# A helical minibinder against an actinomycete ATP-binding protein

The target was an ATP-binding protein from Actinomycetes, possibly a single domain of it. Its site was mostly helical, with exposed hydrophobic side chains set among charged ones.

Target sequence: MTQPGLDITFVTEDLYTLRASVAAHAAEFGLADPGLSRLLVVATELATNAIRHGGGSGRLRLWRADGAVYCEVSDEGTGIADPGNAGTQRVPLSEQGGRGLWVVRQFTDAFDISGGPSGAVVTVKIFI

The 63-residue binder began as: DIIFAFMKNPKGRKVFKEMFKALDDFLDKLDDLFDKGELNRDSLMKAFAKLQKKWDRLMKKLQ

Co-folded model of the target and the binder:
């Protein structure tokens, strides 16, 4: 039986509560260290990216499926001006502006990022 | 549930504040390594190991 877990919207002032909620839910899903510690780093980087580049707010979802914990962060900012990827450089991997997402990629077992005119969605997976 | 207990307990809230401070210090260290051209997988994992040790010590205060 799959439980939906955590699904919240957040702003900068919610970062403490977001981190605590992620830790508690991930632990209830059975994610232990180092995975739990990695997830807290990942969730922090994704949340601060959403706040910084997404108009000051974001949405975080956390769920368990298929022996893994998934974390998805989406921003509620303005859309991407250039769909040919020039305007989507807000999250370039391994580059100056994308250092946080480079870290996210190092700590997760799968990493997906998508974007469109209405914002970006980053989904990660950590095996239990 | 455990979130409710920690959020309502002054000792638990203090431990979480210290853990999250350590997380912020870790991220600052990564910025410093990046600025020096020294951020790579090895230096990342070394810094993370120090964070993990600090979190292990802090979590023992909740036992």
């Amino acid at each position: 039986m799959t439980q939906p877990g955590l699904d919240i919207t957040f702003v900068t002032e919610d970062l403490y509560t977001l981190r605590a909620s992620v830790a508690a839910h991930a632990a209830e899903f059975g994610l232990a260290d180092p995975g739990l510690s990695r997830l807290l780093v990942v969730a922090t980087e994704l949340a601060t990216n959403a706040i910084r580049h997404g108009g000051g707010s974001g949405r975080l979802r956390l769920w368990r499926a298929d022996g893994a914990v998934y974390c998805e962060v989406s921003d509620e900012g303005t859309g991407i001006a250039d769909p040919g990827n020039a305007g989507t450089q807000r999250v370039p991997l391994s580059e100056q502006g994308g250092r946080g997402l480079w870290v996210v990629r190092q700590f997760t077992d799968a990493f997906d990022i998508s974007g469109g005119p209405s914002g970006a969605v980053v989904t990660v997976k950590i095996f239990i | 549930d455990i979130i409710f207990a920690f959020m309502k307990n002054p000792k638990g809230r203090k431990v979480f504040k210290e853990m999250f401070k350590a997380l912020d210090d870790f991220l600052d260290k990564l910025d410093d390594l990046f600025d020096k051209g020294e951020l790579n997988r090895d230096s990342l994992m070394k810094a993370f190991a120090k964070l993990q040790k600090k979190w292990d010590r802090l979590m023992k205060k909740l036992q």

Binder helix 1 lay against the target's Y16 to A24, helix 2 crossed its R19, V41 and R99, and helix 3 ran from its W102 and F107 to D33. All structures and outcomes here were computed, not measured, with each effect judged by comparing predicted interfaces. Every mutant was built on the running best and compared with it. Mutated residues always belong to the binder, and the partners they touch to the target.

## The central face and the aromatic patch

The first mutant combined F20G and F48Y. F20 had rested on Y16, R19 and A20, and F48 on S37, R38 and F107. It scored below the starting design. Y48 added hydrogen bonds to S37 and the P34 backbone, but G20 only grazed R19, and the binder's F16 moved in against the target. Losing a ring to glycine, which also favors helices poorly, may have outweighed the new bonds.

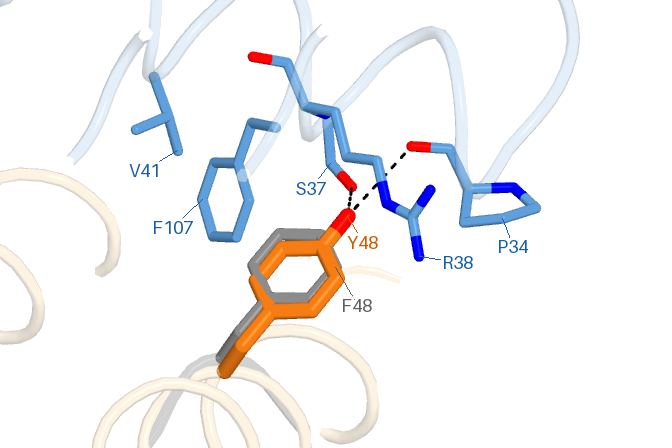
F48Y beside target P34, S37, R38 and F107, with the old side chain gray, the new one orange and target residues blue. In every panel, a dashed line is a polar contact in that particular model; only those that persist from model to model count as bonds in the text.

D24N, R41N and L44F altered a salt bridge to R19, a hydrogen bond to Q106 and a leucine lying on W102, Q106 and F107. The calculation strongly disfavored the combination. No reliable binding arrangement emerged, so lost charge could not be separated from added bulk as the cause.

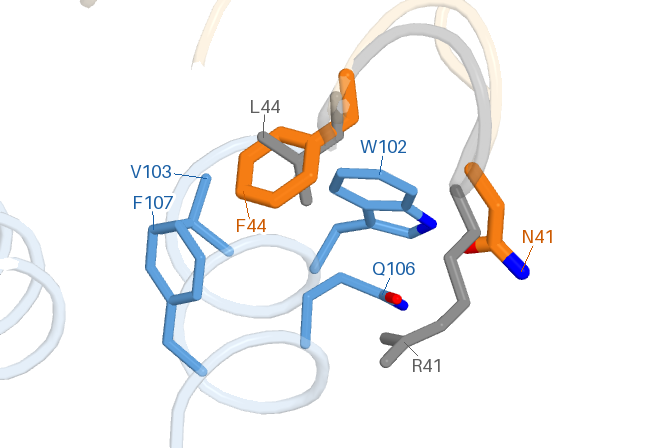
L44F and R41N with target W102, V103, Q106 and F107.

M7L and M45F replaced methionines touching Y16 and F107 respectively, while N40A changed a loop residue that brushed W102. The mutant scored about level with the start and was not retained. L7 also reached A20, F45 added Q106 and A40 stayed marginal, while the binder's Q52 lost its bond to S37. Small gains and losses perhaps cancelled.

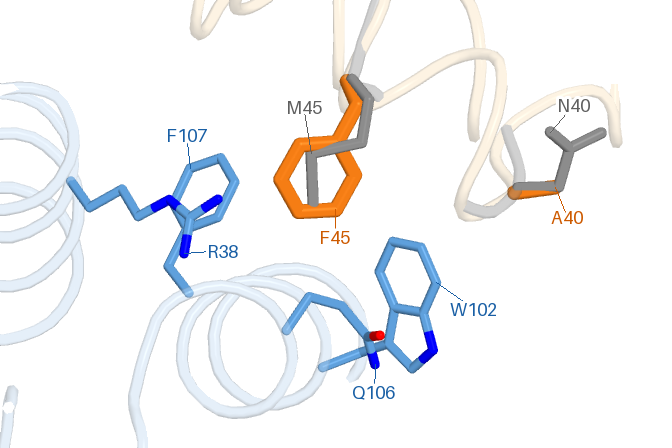
M45F and N40A with target R38, W102, Q106 and F107.

## Helix 3 and the polar partners

M7L, at the Y16 contact, was next combined with Q52S and W55V. Q52 had hydrogen-bonded to S37, and W55 had covered S37 and L40. The modelled interface improved, and this became the running best. L7 and S52 touched the target only lightly and V55 sat against D33, but the binder's I2, F6 and F16 gained contacts with target E28, A24 and A20. Smaller side chains on helix 3 may have let the whole binder settle differently.

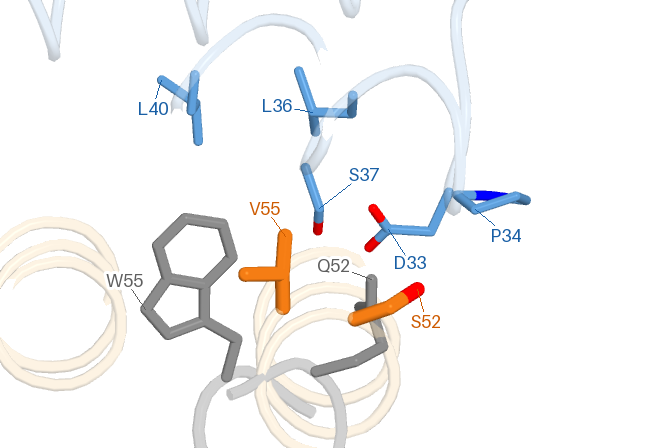
Q52S and W55V with target D33, P34, L36, S37 and L40.

F6I, F16W, L23Q and D31E came together. F6 had touched A24, F16 had touched A20, L23 had lain on R19, L40 and V41, and D31 had paired with R99. The set was predicted to be severely damaging. I6 barely reached A24, W16 shifted to A23, and E31 lost the salt bridge. Q23 hydrogen-bonded to R19, T44 and the L40 backbone, yet burying an amide against hydrophobic residues may have cost more than those bonds repaid.

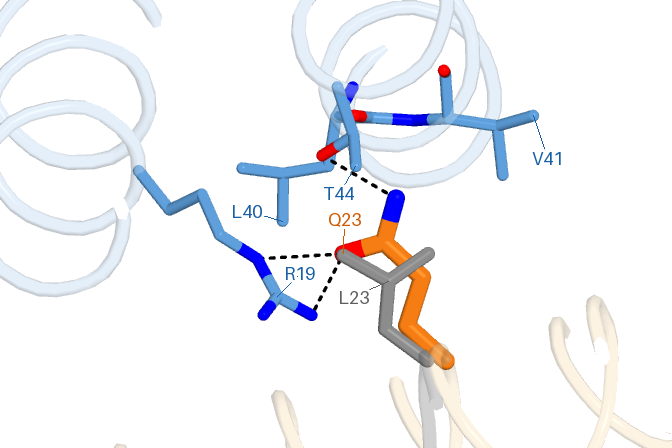
L23Q with target R19, L40, V41 and T44.

R41Y replaced the hydrogen-bond donor to Q106, and D56N removed a negative charge next to D33. The pair was predicted to be tolerated, leaving the running best unchanged. Y41 merely skimmed W102 and Q106, while N56 formed a backbone hydrogen bond with D33. Either neither position mattered much, or relief of repulsion offset the lost bond.

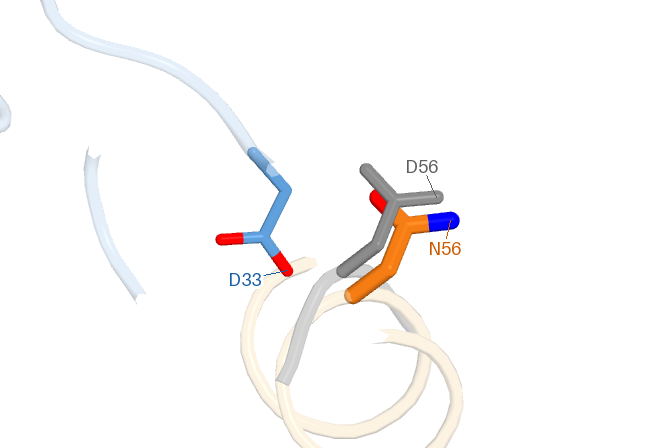
D56N beside target D33.

## Helix 1 and the edges of the site

I3P changed a residue resting on A20 and S21, and G12W one with no lasting target contact. The calculation favored this mutant, and both mutations were carried forward. P3 hardly touched S21, W12 still had no steady partner, and the binder's F16 gained target Y16. The contacts offered little explanation, although proline is readily accommodated in a helix's first turn.

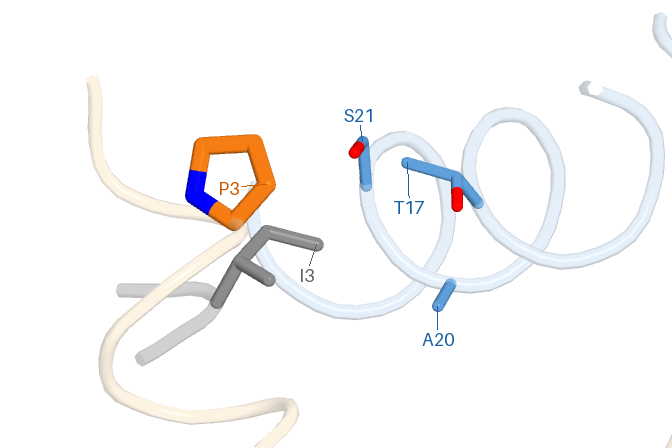
I3P with target T17, A20 and S21.

The next mutant carried I2A, D31F, L44I and F48I. I2 had touched H25, D31 had paired with R99, L44 had lain on W102, Q106 and F107, and F48 had spanned P34, S37, R38 and F107. It scored below the running best. F31 found E45, R99, G100 and V103, and the binder's D35 took over the salt bridge. However, A2 lost contact, I44 lost Q106, and I48 lost P34 and R38, suggesting that thinner coverage was the cost.

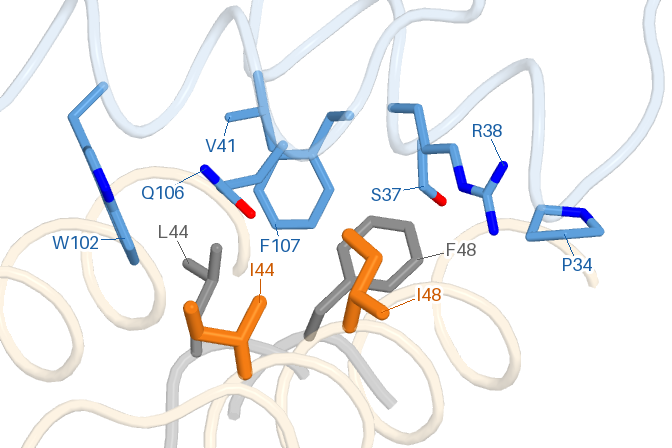
F48I and L44I with target P34, S37, R38, W102, Q106 and F107.

I2R, F6M, M19V and L39V followed. I2 had touched H25, F6 both A20 and A24, M19 the target's L40, and L39 both R99 and W102. The set was predicted to be advantageous and became the running best. R2 formed a salt bridge with E28, and the binder's P3 settled onto target A24, H25 and E28. M6 kept A24, V39 kept W102, V19 barely met L40, and the binder's D31 lost its salt bridge. Better seating of helix 1 was a plausible cause, though no mutation was isolated.

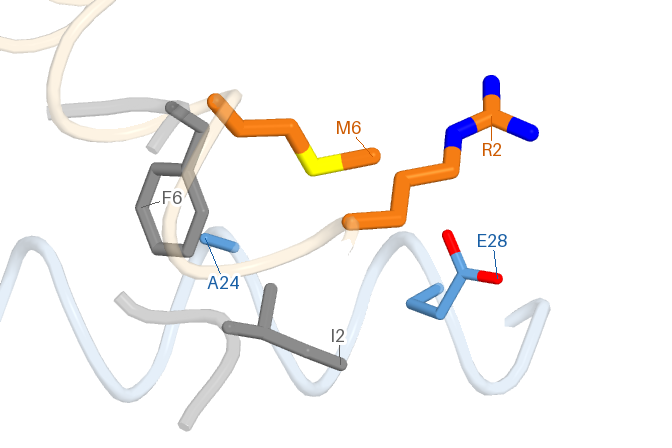
I2R and F6M with target A24 and E28, the old binder laid onto the new pose.

P3K replaced that proline on A24, H25 and E28, alongside W12F at a position without steady contact and D24E at the R19 salt bridge. The modelled interface deteriorated. E24 preserved the bridge and F12 remained free, but K3 only brushed I8, S21 and H25. The loss of proline's compact fit seemed the likeliest explanation.

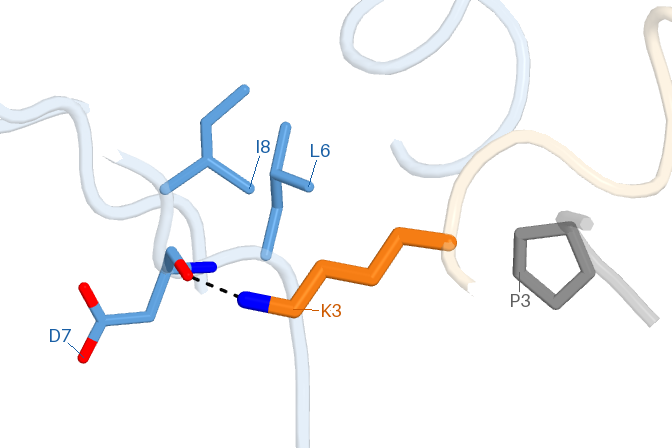
P3K with target L6, D7 and I8, the old binder laid onto the new pose.

## The core contacts of helices 2 and 3

F16L, D35G and F48Y altered a ring lying on A20, A23 and A24, the current salt-bridge partner of R99, and the ring spanning P34 to F107. This mutant was disfavored by the calculation. L16 retained only A20 and G35 had no partner. Y48 again bonded to the P34 backbone, which apparently could not compensate for reduced packing and a lost charge pair.

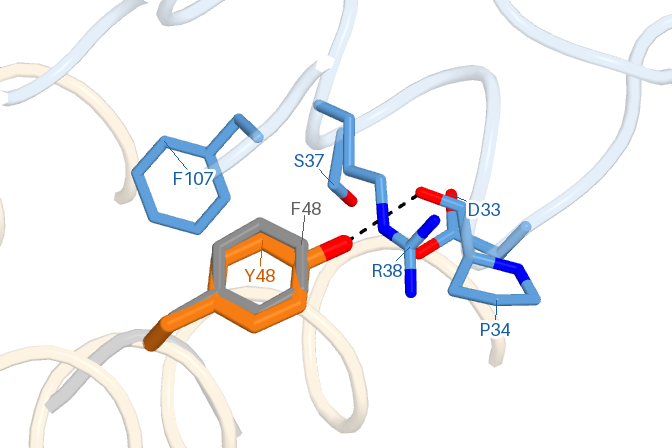
F48Y with target D33, P34, S37, R38 and F107.

F48K changed the same ring, on P34, S37, R38 and F107, while V55I enlarged a residue touching D33. The result scored far below the running best. I55 added S37, but K48 kept only F107, and the binder's M45 lost that partner. Lysine probably could not supply the ring's broad surface, and it brought a positive charge near the target's R38.

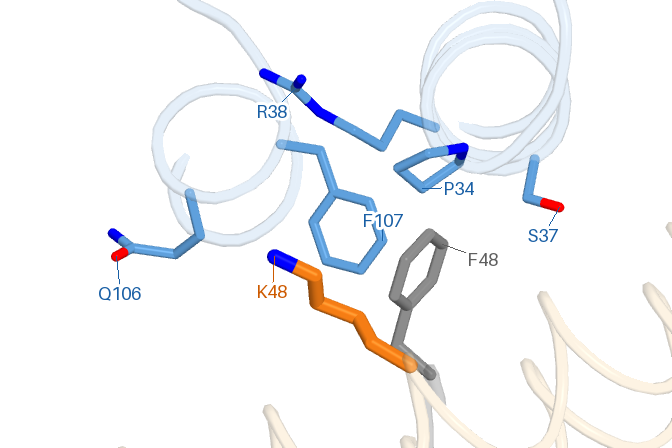
F48K with target P34, S37, R38, Q106 and F107.

L27D replaced a leucine resting on T44, and N40H the loop residue grazing W102. The pair was predicted to be damaging. H40 remained peripheral. D27 gained a salt bridge with R19 but sat close to E45, so repulsion and lost hydrophobic contact probably outweighed the new pairing.

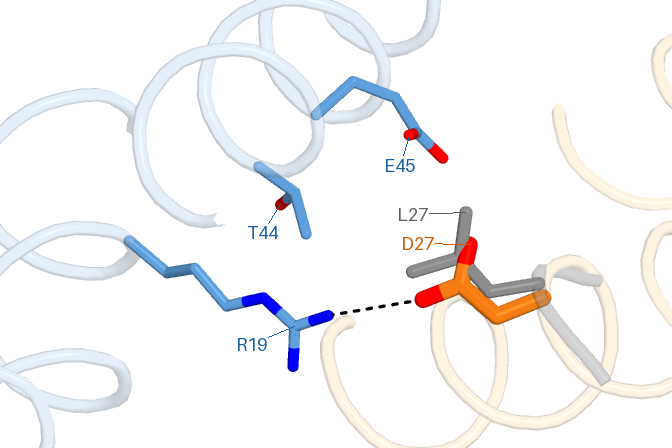
L27D with target R19, T44 and E45.

F16M, F26A and L44I changed the residues covering, respectively, A20, A23 and A24; V41 and F107; and W102, Q106 and F107. The modelled interface deteriorated. M16 only skimmed Y16 and A23, A26 made no steady contact, and I44 lost F107. Uncovering the target's F107 from two sides may have contributed.

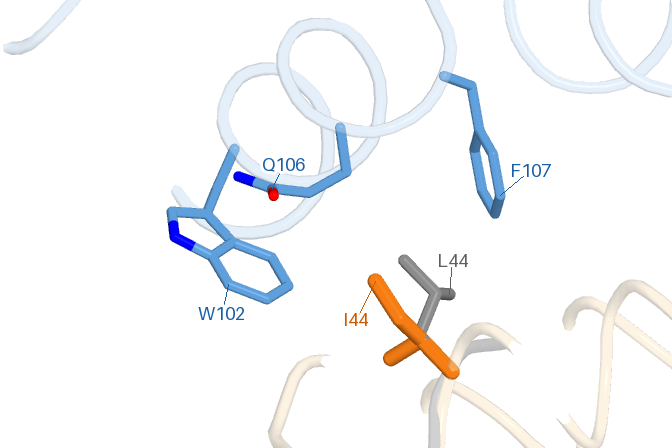
L44I with target W102, Q106 and F107.

## The two ends of the interface

P3V and V39L altered contacts with A24, H25 and E28 and with W102, while S52P and D56K changed a serine hydrogen-bonded to D33 and an aspartate lying against it. The calculation disfavored this mutant by a wide margin. V3 exchanged E28 for S21, L39 regained R99, and K56 scarcely reached D33 despite its opposite charge. P52 touched D33, P34 and S37 without the hydrogen bond, and a proline in mid-helix may have distorted helix 3.

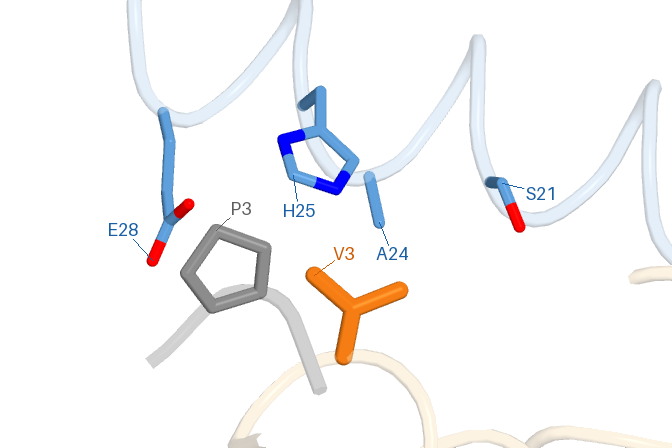
P3V with target S21, A24, H25 and E28.

L23F enlarged the leucine on R19, L40 and V41, and S52R replaced the serine bonded to D33. The mutant scored below the running best. F23 exchanged R19 for S37, and R52 lay on P34 without pairing with D33. The binder's P3 and F16 also lost contacts, suggesting that the extra bulk shifted the binder.

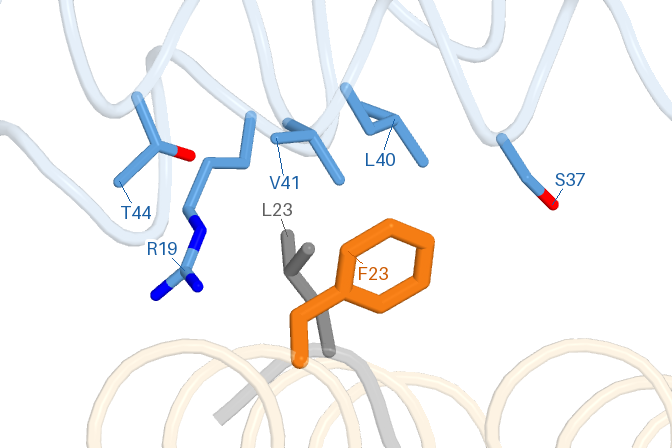
L23F with target R19, S37, L40, V41 and T44.

## What the target wants from a binder

The best design carried I2R, I3P, F6M, M7L, G12W, M19V, L39V, Q52S and W55V. It scored far above the start, with a confidently predicted interface.

Final sequence: DRPFAMLKNPKWRKVFKEVFKALDDFLDKLDDLFDKGEVNRDSLMKAFAKLSKKVDRLMKKLQ

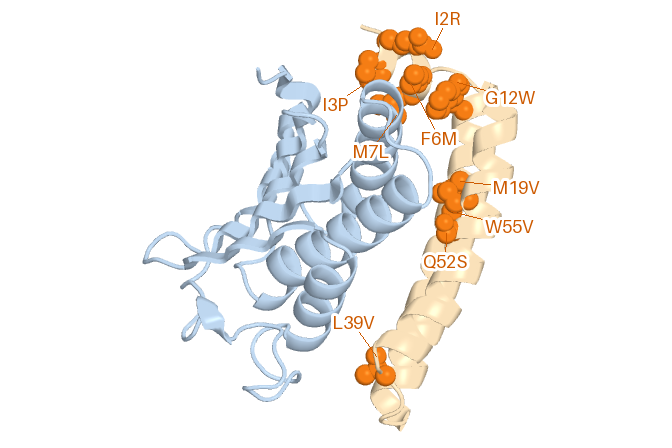
The final complex, with the target pale blue, the binder pale orange and side chains that differ from the start as orange spheres.

Because mutations always came in groups, individual preferences remained inferences. The predictions favored a broad hydrophobic core: binder F16 and F20 over the target's alanine-rich helix, L23 on target L40 and V41, L27 on target T44, and F26, L44 and F48 around target F107. Every mutant that replaced one of these residues scored lower.

Around that core, they favored binder R2 facing target E28, a compact P3 beside it, and small residues at binder positions 52 and 55 near target D33. Binder D24 and D35 supplied acidic partners for target R19 and R99, while mutants that varied binder positions 41, 45 and 56 could be tolerated.

The changes to avoid, by these calculations, were trimming the core rings, putting polar or charged groups at binder positions 23, 27 or 48, and placing proline in the middle of helix 3. New hydrogen bonds and salt bridges did not rescue mutants that gave up core packing.